Mutating a minibinder against a TP901-1 family phage major tail protein

The target was a TP901-1 family phage major tail protein from Shouchella, possibly a single domain of it.

Target sequence: MRSGSDSFLLFQSTSAAIGDPGAVLGFETEMTWGFENEILDEMSKEGRVVGYGDTSESVEFTAYHDTQDPAQNAVMSALENKEQVKVWKVDKQKNANGKHSARFAYAIVESMEMTAASDGFQEYTGSLQVLGNSKKGELDKIPEKILSGLNYSFEEPGEYTGEIGKNHSKGEEPEEPAESQGDLGTEF

Starting binder: SITLDEDEDGDTIVREVTEDGIQELKVKNEDGEVAAFKFDDDDPYILLYFKDNFFYVFYSIDQLKSFL

This is the structural model for those sequences.
Amino acid sequence: MRSGSDSFLLFQSTSAAIGDPGAVLGFETEMTWGFENEILDEMSKEGRVVGYGDTSESVEFTAYHDTQDPAQNAVMSALENKEQVKVWKVDKQKNANGKHSARFAYAIVESMEMTAASDGFQEYTGSLQVLGNSKKGELDKIPEKILSGLNYSFEEPGEYTGEIGKNHSKGEEPEEPAESQGDLGTEF
Amino acid sequence: SITLDEDEDGDTIVREVTEDGIQELKVKNEDGEVAAFKFDDDDPYILLYFKDNFFYVFYSIDQLKSFL
């Protein structure tokens, strides 16, 4: 079981103007940047020809979600408006060069799904299709405040009144399944 | 090419060297933090400016300078 990812994602719509903020997606339960080669396999008069075709790339991520998460809203907006996004994958730990290995790509949003987790937290899952191929690079530093917040991004200031790993349903009964069941329901 | 250095006060010095000359921009650490994403192909680069809980994207030192 993963408790926090070794990397994080940065998103910004390609329609954003210079000076518009981007969205940081930090506390991912899962993230996959996939690579798949097309295999060309053709039969000709001279025989079978097999070789490498193009490499396609996709990004899938699952993250904890509270209502109106700026990162989820940015990706959903790009999905709804059919906009391309810029996406960076950045490793949280420094590499041997003392920098953060990273990937950059342009992508389109294939899907966004909200899923109720069995432990009571809502998650959202996003799927991106990379346009062309990503490019590797390095980011020379990550602000400590941002990195610290990314490790606890589920608990942004003011979103919850508890600590990480505490009961998050206190003071809020948003999950009213028992009212539909009838037995509990009438006391409110 | 672009390089980012830290001076004695902890401020970031963004320096771009081109065929046309050298540009420098000093970003005080109290204003925000600048990072450069440099591609393995060694040219081009993207500047990321982190301030508060946001980041901003600039494709040139001039864009960052104008924003600051």

Every structure and binding outcome here was computed, and nothing was measured.

1. With F55Y, predicted binding deteriorated relative to the parent, the best design so far. In binder strand 6, Phe55 had rested against target Leu10, Phe11, Gly22, Ala23 and Trp88. Tyr kept the backbone hydrogen bond to Gly22 but traded Leu10, Phe11 and Trp88 for Val24 and Ile146, suggesting that the hydroxyl fitted this hydrophobic spot poorly.

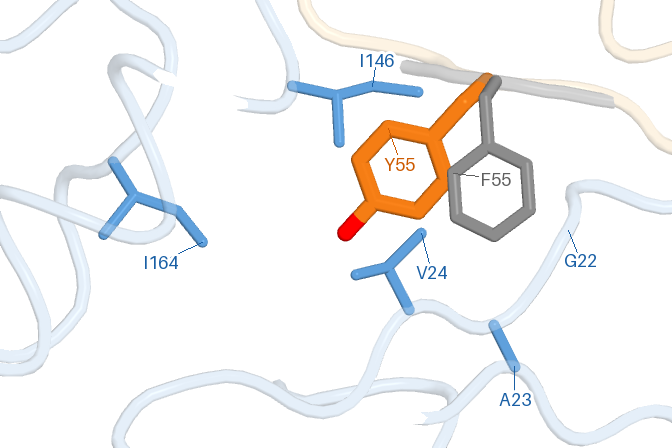
F55Y near target Gly22, Ala23, Val24 and Ile146, with the old side chain gray, the new one orange and target residues blue. Here and below, any dashes link polar atoms that lie close in one sampled model; some don't hold up in repeat predictions, and the text doesn't count them.

2. For F50S, the predicted strength of binding shrank sharply. Phe50, in binder strand 5, had covered target Pro143 and Ile146. The mutant could not be placed reliably on the target, plausibly because a small, polar Ser cannot cover that nonpolar patch.

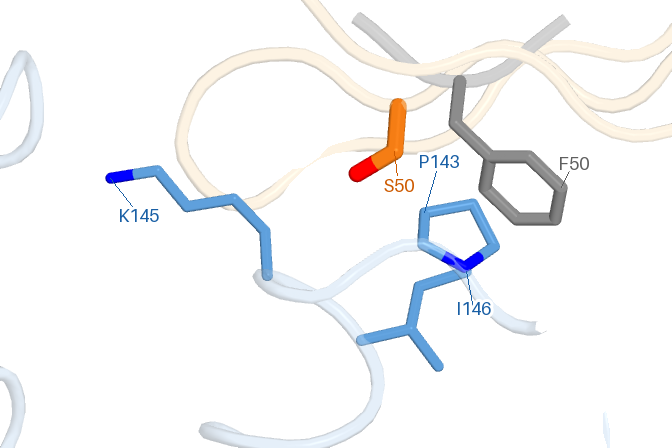
F50S beside target Pro143, Lys145 and Ile146.

3. F55L/Y59S: a worse predicted binder. Leu55 touched only target Leu10 and Ala23, and its backbone hydrogen bond moved from Gly22 to Ala23. In a binder loop, Ser59 lost the Tyr's contact with target Ile18 and its hydrogen bond to Lys86. Either loss could have been responsible.

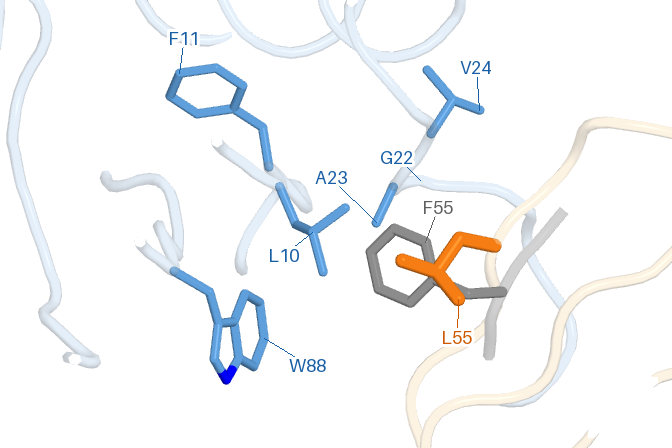
F55L among target Leu10, Phe11, Gly22, Ala23 and Trp88.

4. In the modelled complex, F37Y/D40E/D52E bound about as favorably as the parent. Tyr37, in binder strand 4, kept most of the Phe's contacts, exchanging target Phe104 for Leu139. In the loops, Glu40 preserved the backbone hydrogen bond to target Lys136, and Glu52 grazed Ile146 as Asp had.

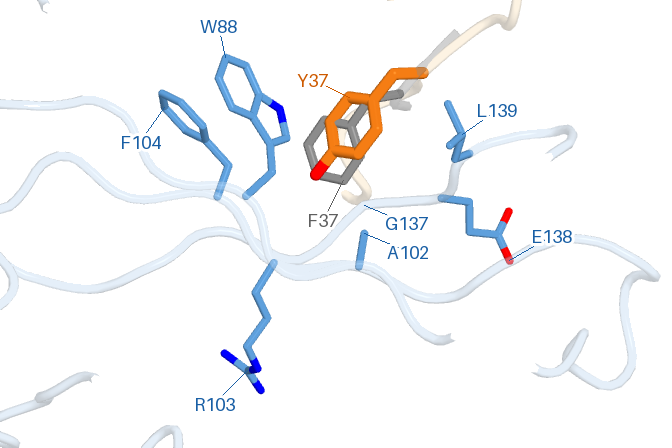
F37Y with target Trp88, Ala102, Phe104 and Leu139.

5. With F37Y/F55A/V57G, predicted binding deteriorated severely, and no trustworthy binding arrangement emerged. Tyr37 had been tolerated in mutant 4, so suspicion fell on strand 6, where the binder gave up both the Phe55 ring and the Val57 side chain that had met target Gln12.

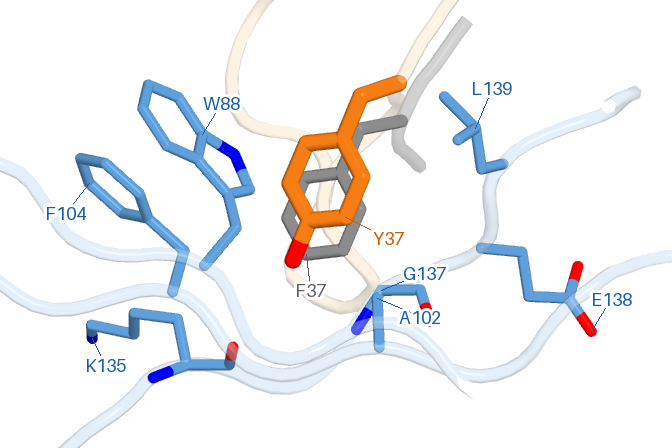
F37Y near target Trp88, Phe104 and Gly137 to Leu139.

6. For A35K/Q63F, computed binding strength fell steeply. Binder Ala35, in strand 4, had sat against target Leu139 and Lys141, and Gln63, in the helix, against Ile18. A long cation beside Lys141 could crowd and repel it, but the mutant's placement was too uncertain to tell which mutation hurt.

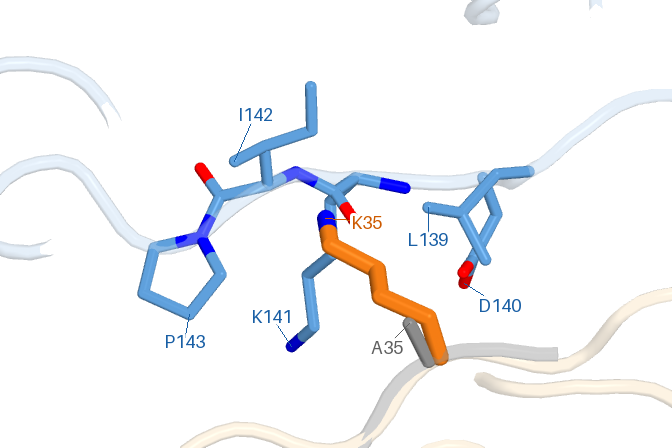
A35K alongside target Leu139, Asp140 and Lys141.

7. A36V: a better predicted binder, and the new parent. This strand 4 position kept its backbone hydrogen bonds with target Asp140, while binder Ala35 lost contact with Lys141. The contacts did not explain the gain. Val favors β-strands, so it may have steadied the pairing.

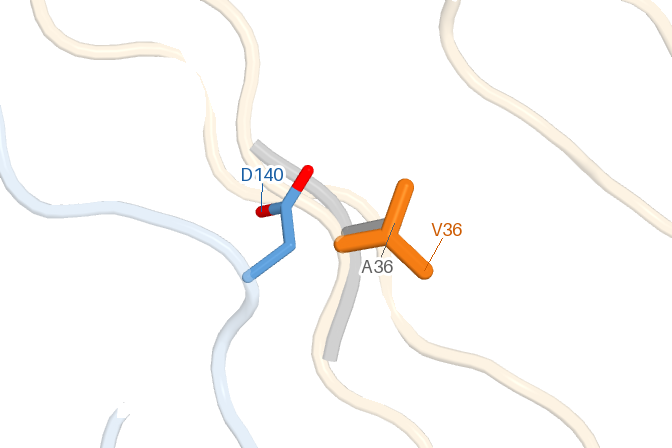
A36V next to target Asp140.

8. In the model, F55A/V57I bound far less favorably than the parent. Binder Ala55 kept only the backbone hydrogen bond to target Gly22. Ile57 added Trp88 to its Gln12 contact, while binder Phe37 lost Trp88. Removing the ring at 55 was the likelier cause, consistent with the earlier mutants there.

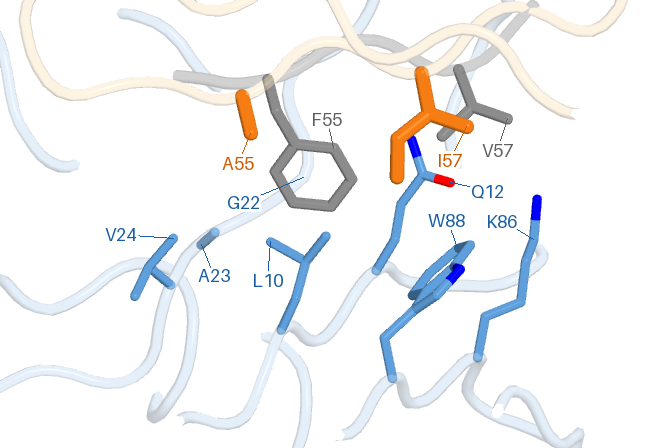
F55A/V57I facing target Leu10, Gln12, Gly22, Ala23 and Trp88.

9. With E33I/V57P, predicted binding improved, and both mutations were carried forward. In strand 4, Ile33 kept target Pro143 and added Lys141, while Pro57 kept Gln12 and added Trp88. Binder Ala35, Val36 and Leu48 also gained contacts with Lys141, Asp140 and Trp88, respectively. Snugger nonpolar packing probably helped, though neither mutation was tested alone.

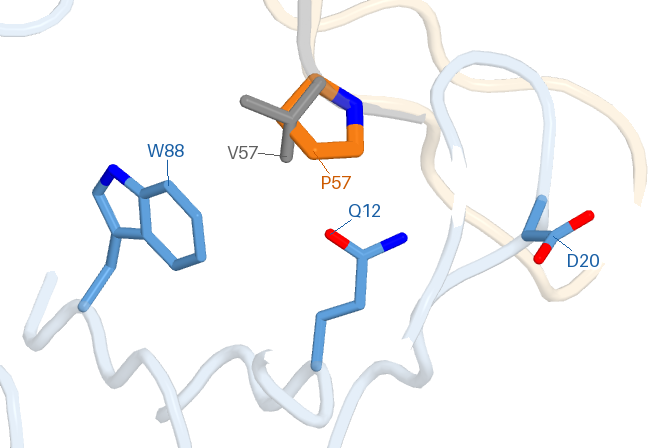
V57P with target Gln12, Asp20 and Trp88.

10. For V36I/F54Y/F58Y, predicted binding strength held roughly steady, so the parent stayed. Ile36 kept the hydrogen bonds to target Asp140 but lost the packing against it. In strand 6, Tyr54 added target Pro157 to Pro21 and Pro70, and Tyr58 kept Ile18 but lost Gly19. New contacts elsewhere with target Glu173 and Pro174 brought no evident net benefit.

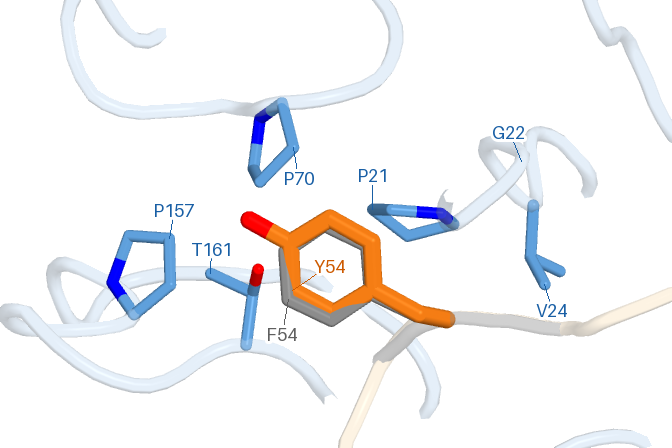
F54Y near target Pro21, Pro70 and Pro157.

11. S66D: essentially no change in predicted binding. Neither Ser nor Asp at this binder helix position made lasting contact with the target, which probably explains the tolerance. Binder Ile46 picked up target Phe104, but the mutation was not kept.

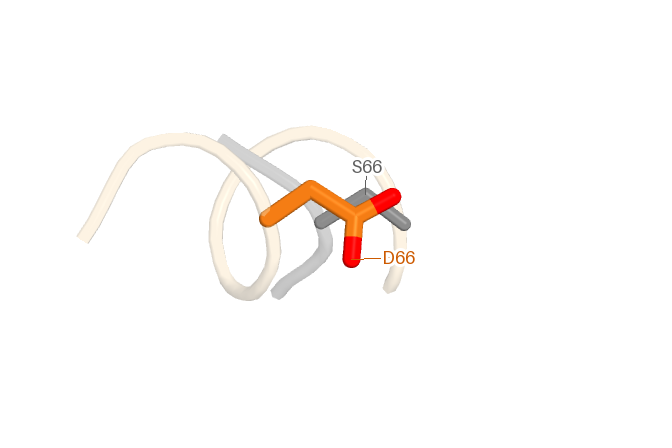
S66D, with no target residue near enough to draw.

12. In the computed complex, F50W bound about as favorably as the parent and was not adopted. Trp met the same target residues as the parent's Phe: Leu10, Pro143 and Ile146. Binder Leu48 lost Trp88 and Phe55 lost Phe11. The patch apparently accepted a larger ring without rewarding it.

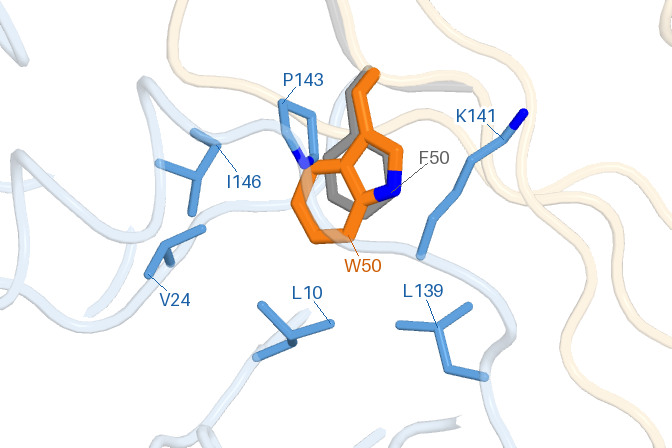
F50W against target Leu10, Pro143 and Ile146.

13. With F39Q, predicted binding deteriorated. Phe39, in binder strand 4, had lain against target Phe104 and Lys135, whereas Gln merely brushed Lys136 and Gly137. Binder Val36 also stopped packing against Asp140. A flexible amide seemed a poor substitute for a ring beside an aromatic neighbor.

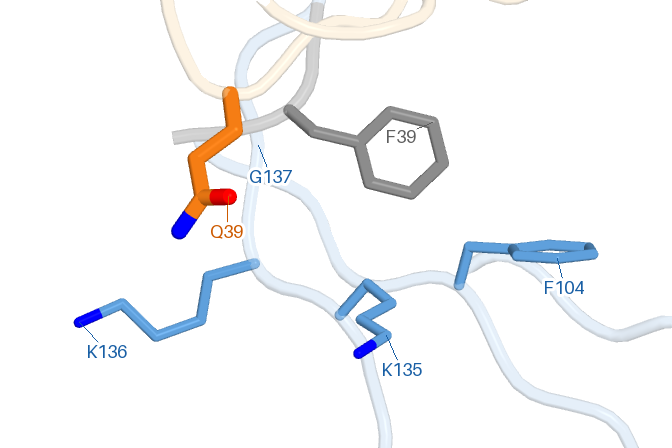
F39Q near target Phe104, Lys135, Lys136 and Gly137.

14. For E6Q/F50L, expected binding strength dropped greatly. Position 6, in binder strand 1, had no persistent target contact either way. Leu50 kept target Pro143 but lost Leu10 and Ile146, and binder Ile46 and Leu48 came away from Trp88. A new backbone hydrogen bond from binder Asn53 to Val24 did not compensate. Alongside the Ser and Trp results, this suggested that position 50 needed an aromatic ring.

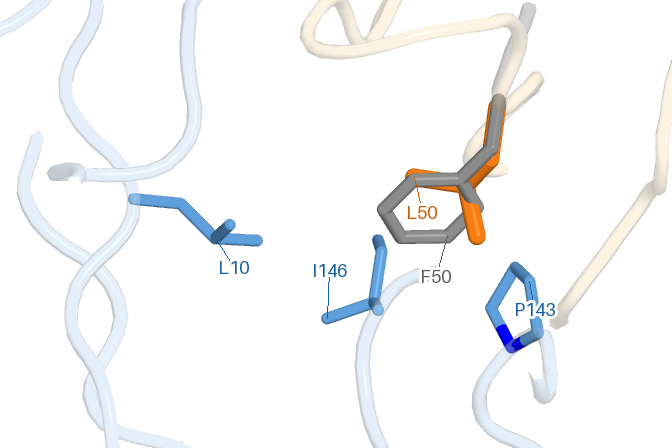
F50L beside target Leu10, Pro143 and Ile146.

15. F37L/P44D/I46Q: a better predicted binder, which became the parent. Leu37 gave up target Ala102 and Phe104, kept Gly137 and Glu138, and gained Leu139. In a binder loop, Asp44 formed a salt bridge with target Lys135, where Pro had made no regular contact. In strand 5, Gln46 stayed against target Trp88 and added a hydrogen bond to it, although binder Leu48 lost that residue. The new polar pairings plausibly helped, but no mutation was isolated.

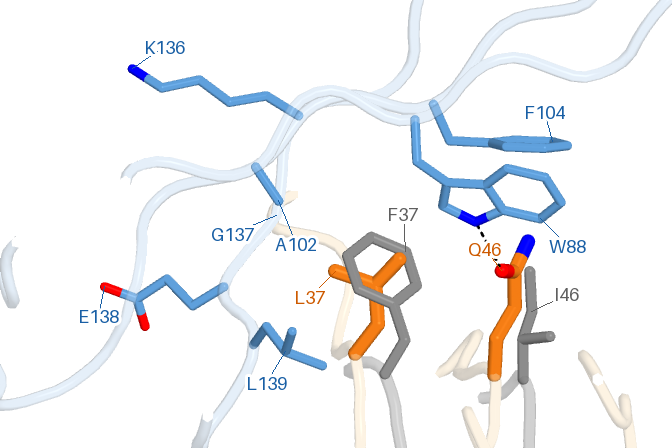
F37L/I46Q with target Trp88, Phe104 and Gly137 to Leu139.

16. In the model, L4F/V34R bound much less favorably than the parent. In strand 1, Phe4 leaned on target Asp140, which Leu had only skimmed, while binder Val36 lost its packing there. In strand 4, Arg34 lost the backbone hydrogen bond Val had made to target Lys141. Bulk and positive charge may have disturbed this edge, outweighing new contacts elsewhere with target Leu139 and Val24.

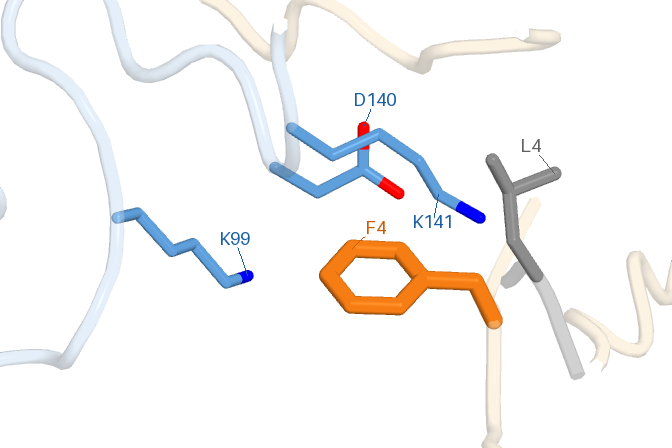
L4F near target Lys99, Asp140 and Lys141.

17. With K28H/F58D, predicted binding deteriorated drastically, leaving no dependable model of the complex. Binder Lys28, in a loop, had made no sustained target contact, whereas Phe58 had covered target Ile18 and Gly19. Putting a carboxylate against that nonpolar surface, near target Asp20, was the more likely problem.

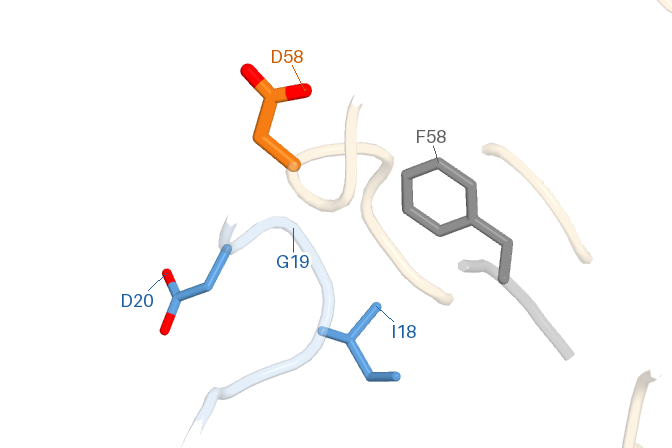
F58D beside target Ile18, Gly19 and Asp20.

The best design was mutant 15, carrying E33I/A36V/F37L/P44D/I46Q/V57P. It was predicted to bind far better than the starting binder, with a confidently modelled interface.

Final binder: SITLDEDEDGDTIVREVTEDGIQELKVKNEDGIVAVLKFDDDDDYQLLYFKDNFFYPFYSIDQLKSFL

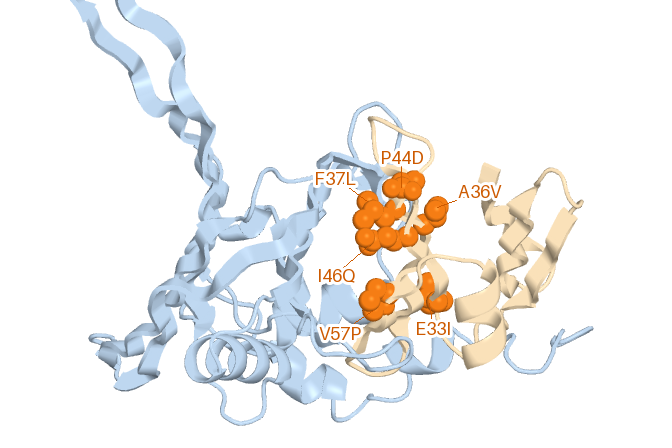
The final complex, with the target pale blue, the binder pale orange and side chains that differ from the start as orange spheres.

For this target, the predictions favored a binder strand that paired with target Lys136 to Lys141 through backbone hydrogen bonds at binder positions 34, 36, 38 and 40. Val beat Ala at 36, and position 37 accommodated Phe, Tyr or Leu.

They also favored aromatic side chains over the target's nonpolar patches: Phe39 against Phe104, Phe or Trp at 50 against Pro143 and Ile146, Phe55 against Leu10 and Trp88, and probably Phe or Tyr at 58 against Ile18. Supporting features, favored only in combination, were nonpolar Ile33 and Pro57, an acidic residue at 44 that joined binder Asp42 in pairing with target Lys135, and Gln46 as a hydrogen-bond partner for target Trp88.

The predictions argued against replacing those aromatic anchors with smaller or nonaromatic residues, against even an added hydroxyl at 55, and, more tentatively, against long positive side chains at 34 or 35, next to target Lys141.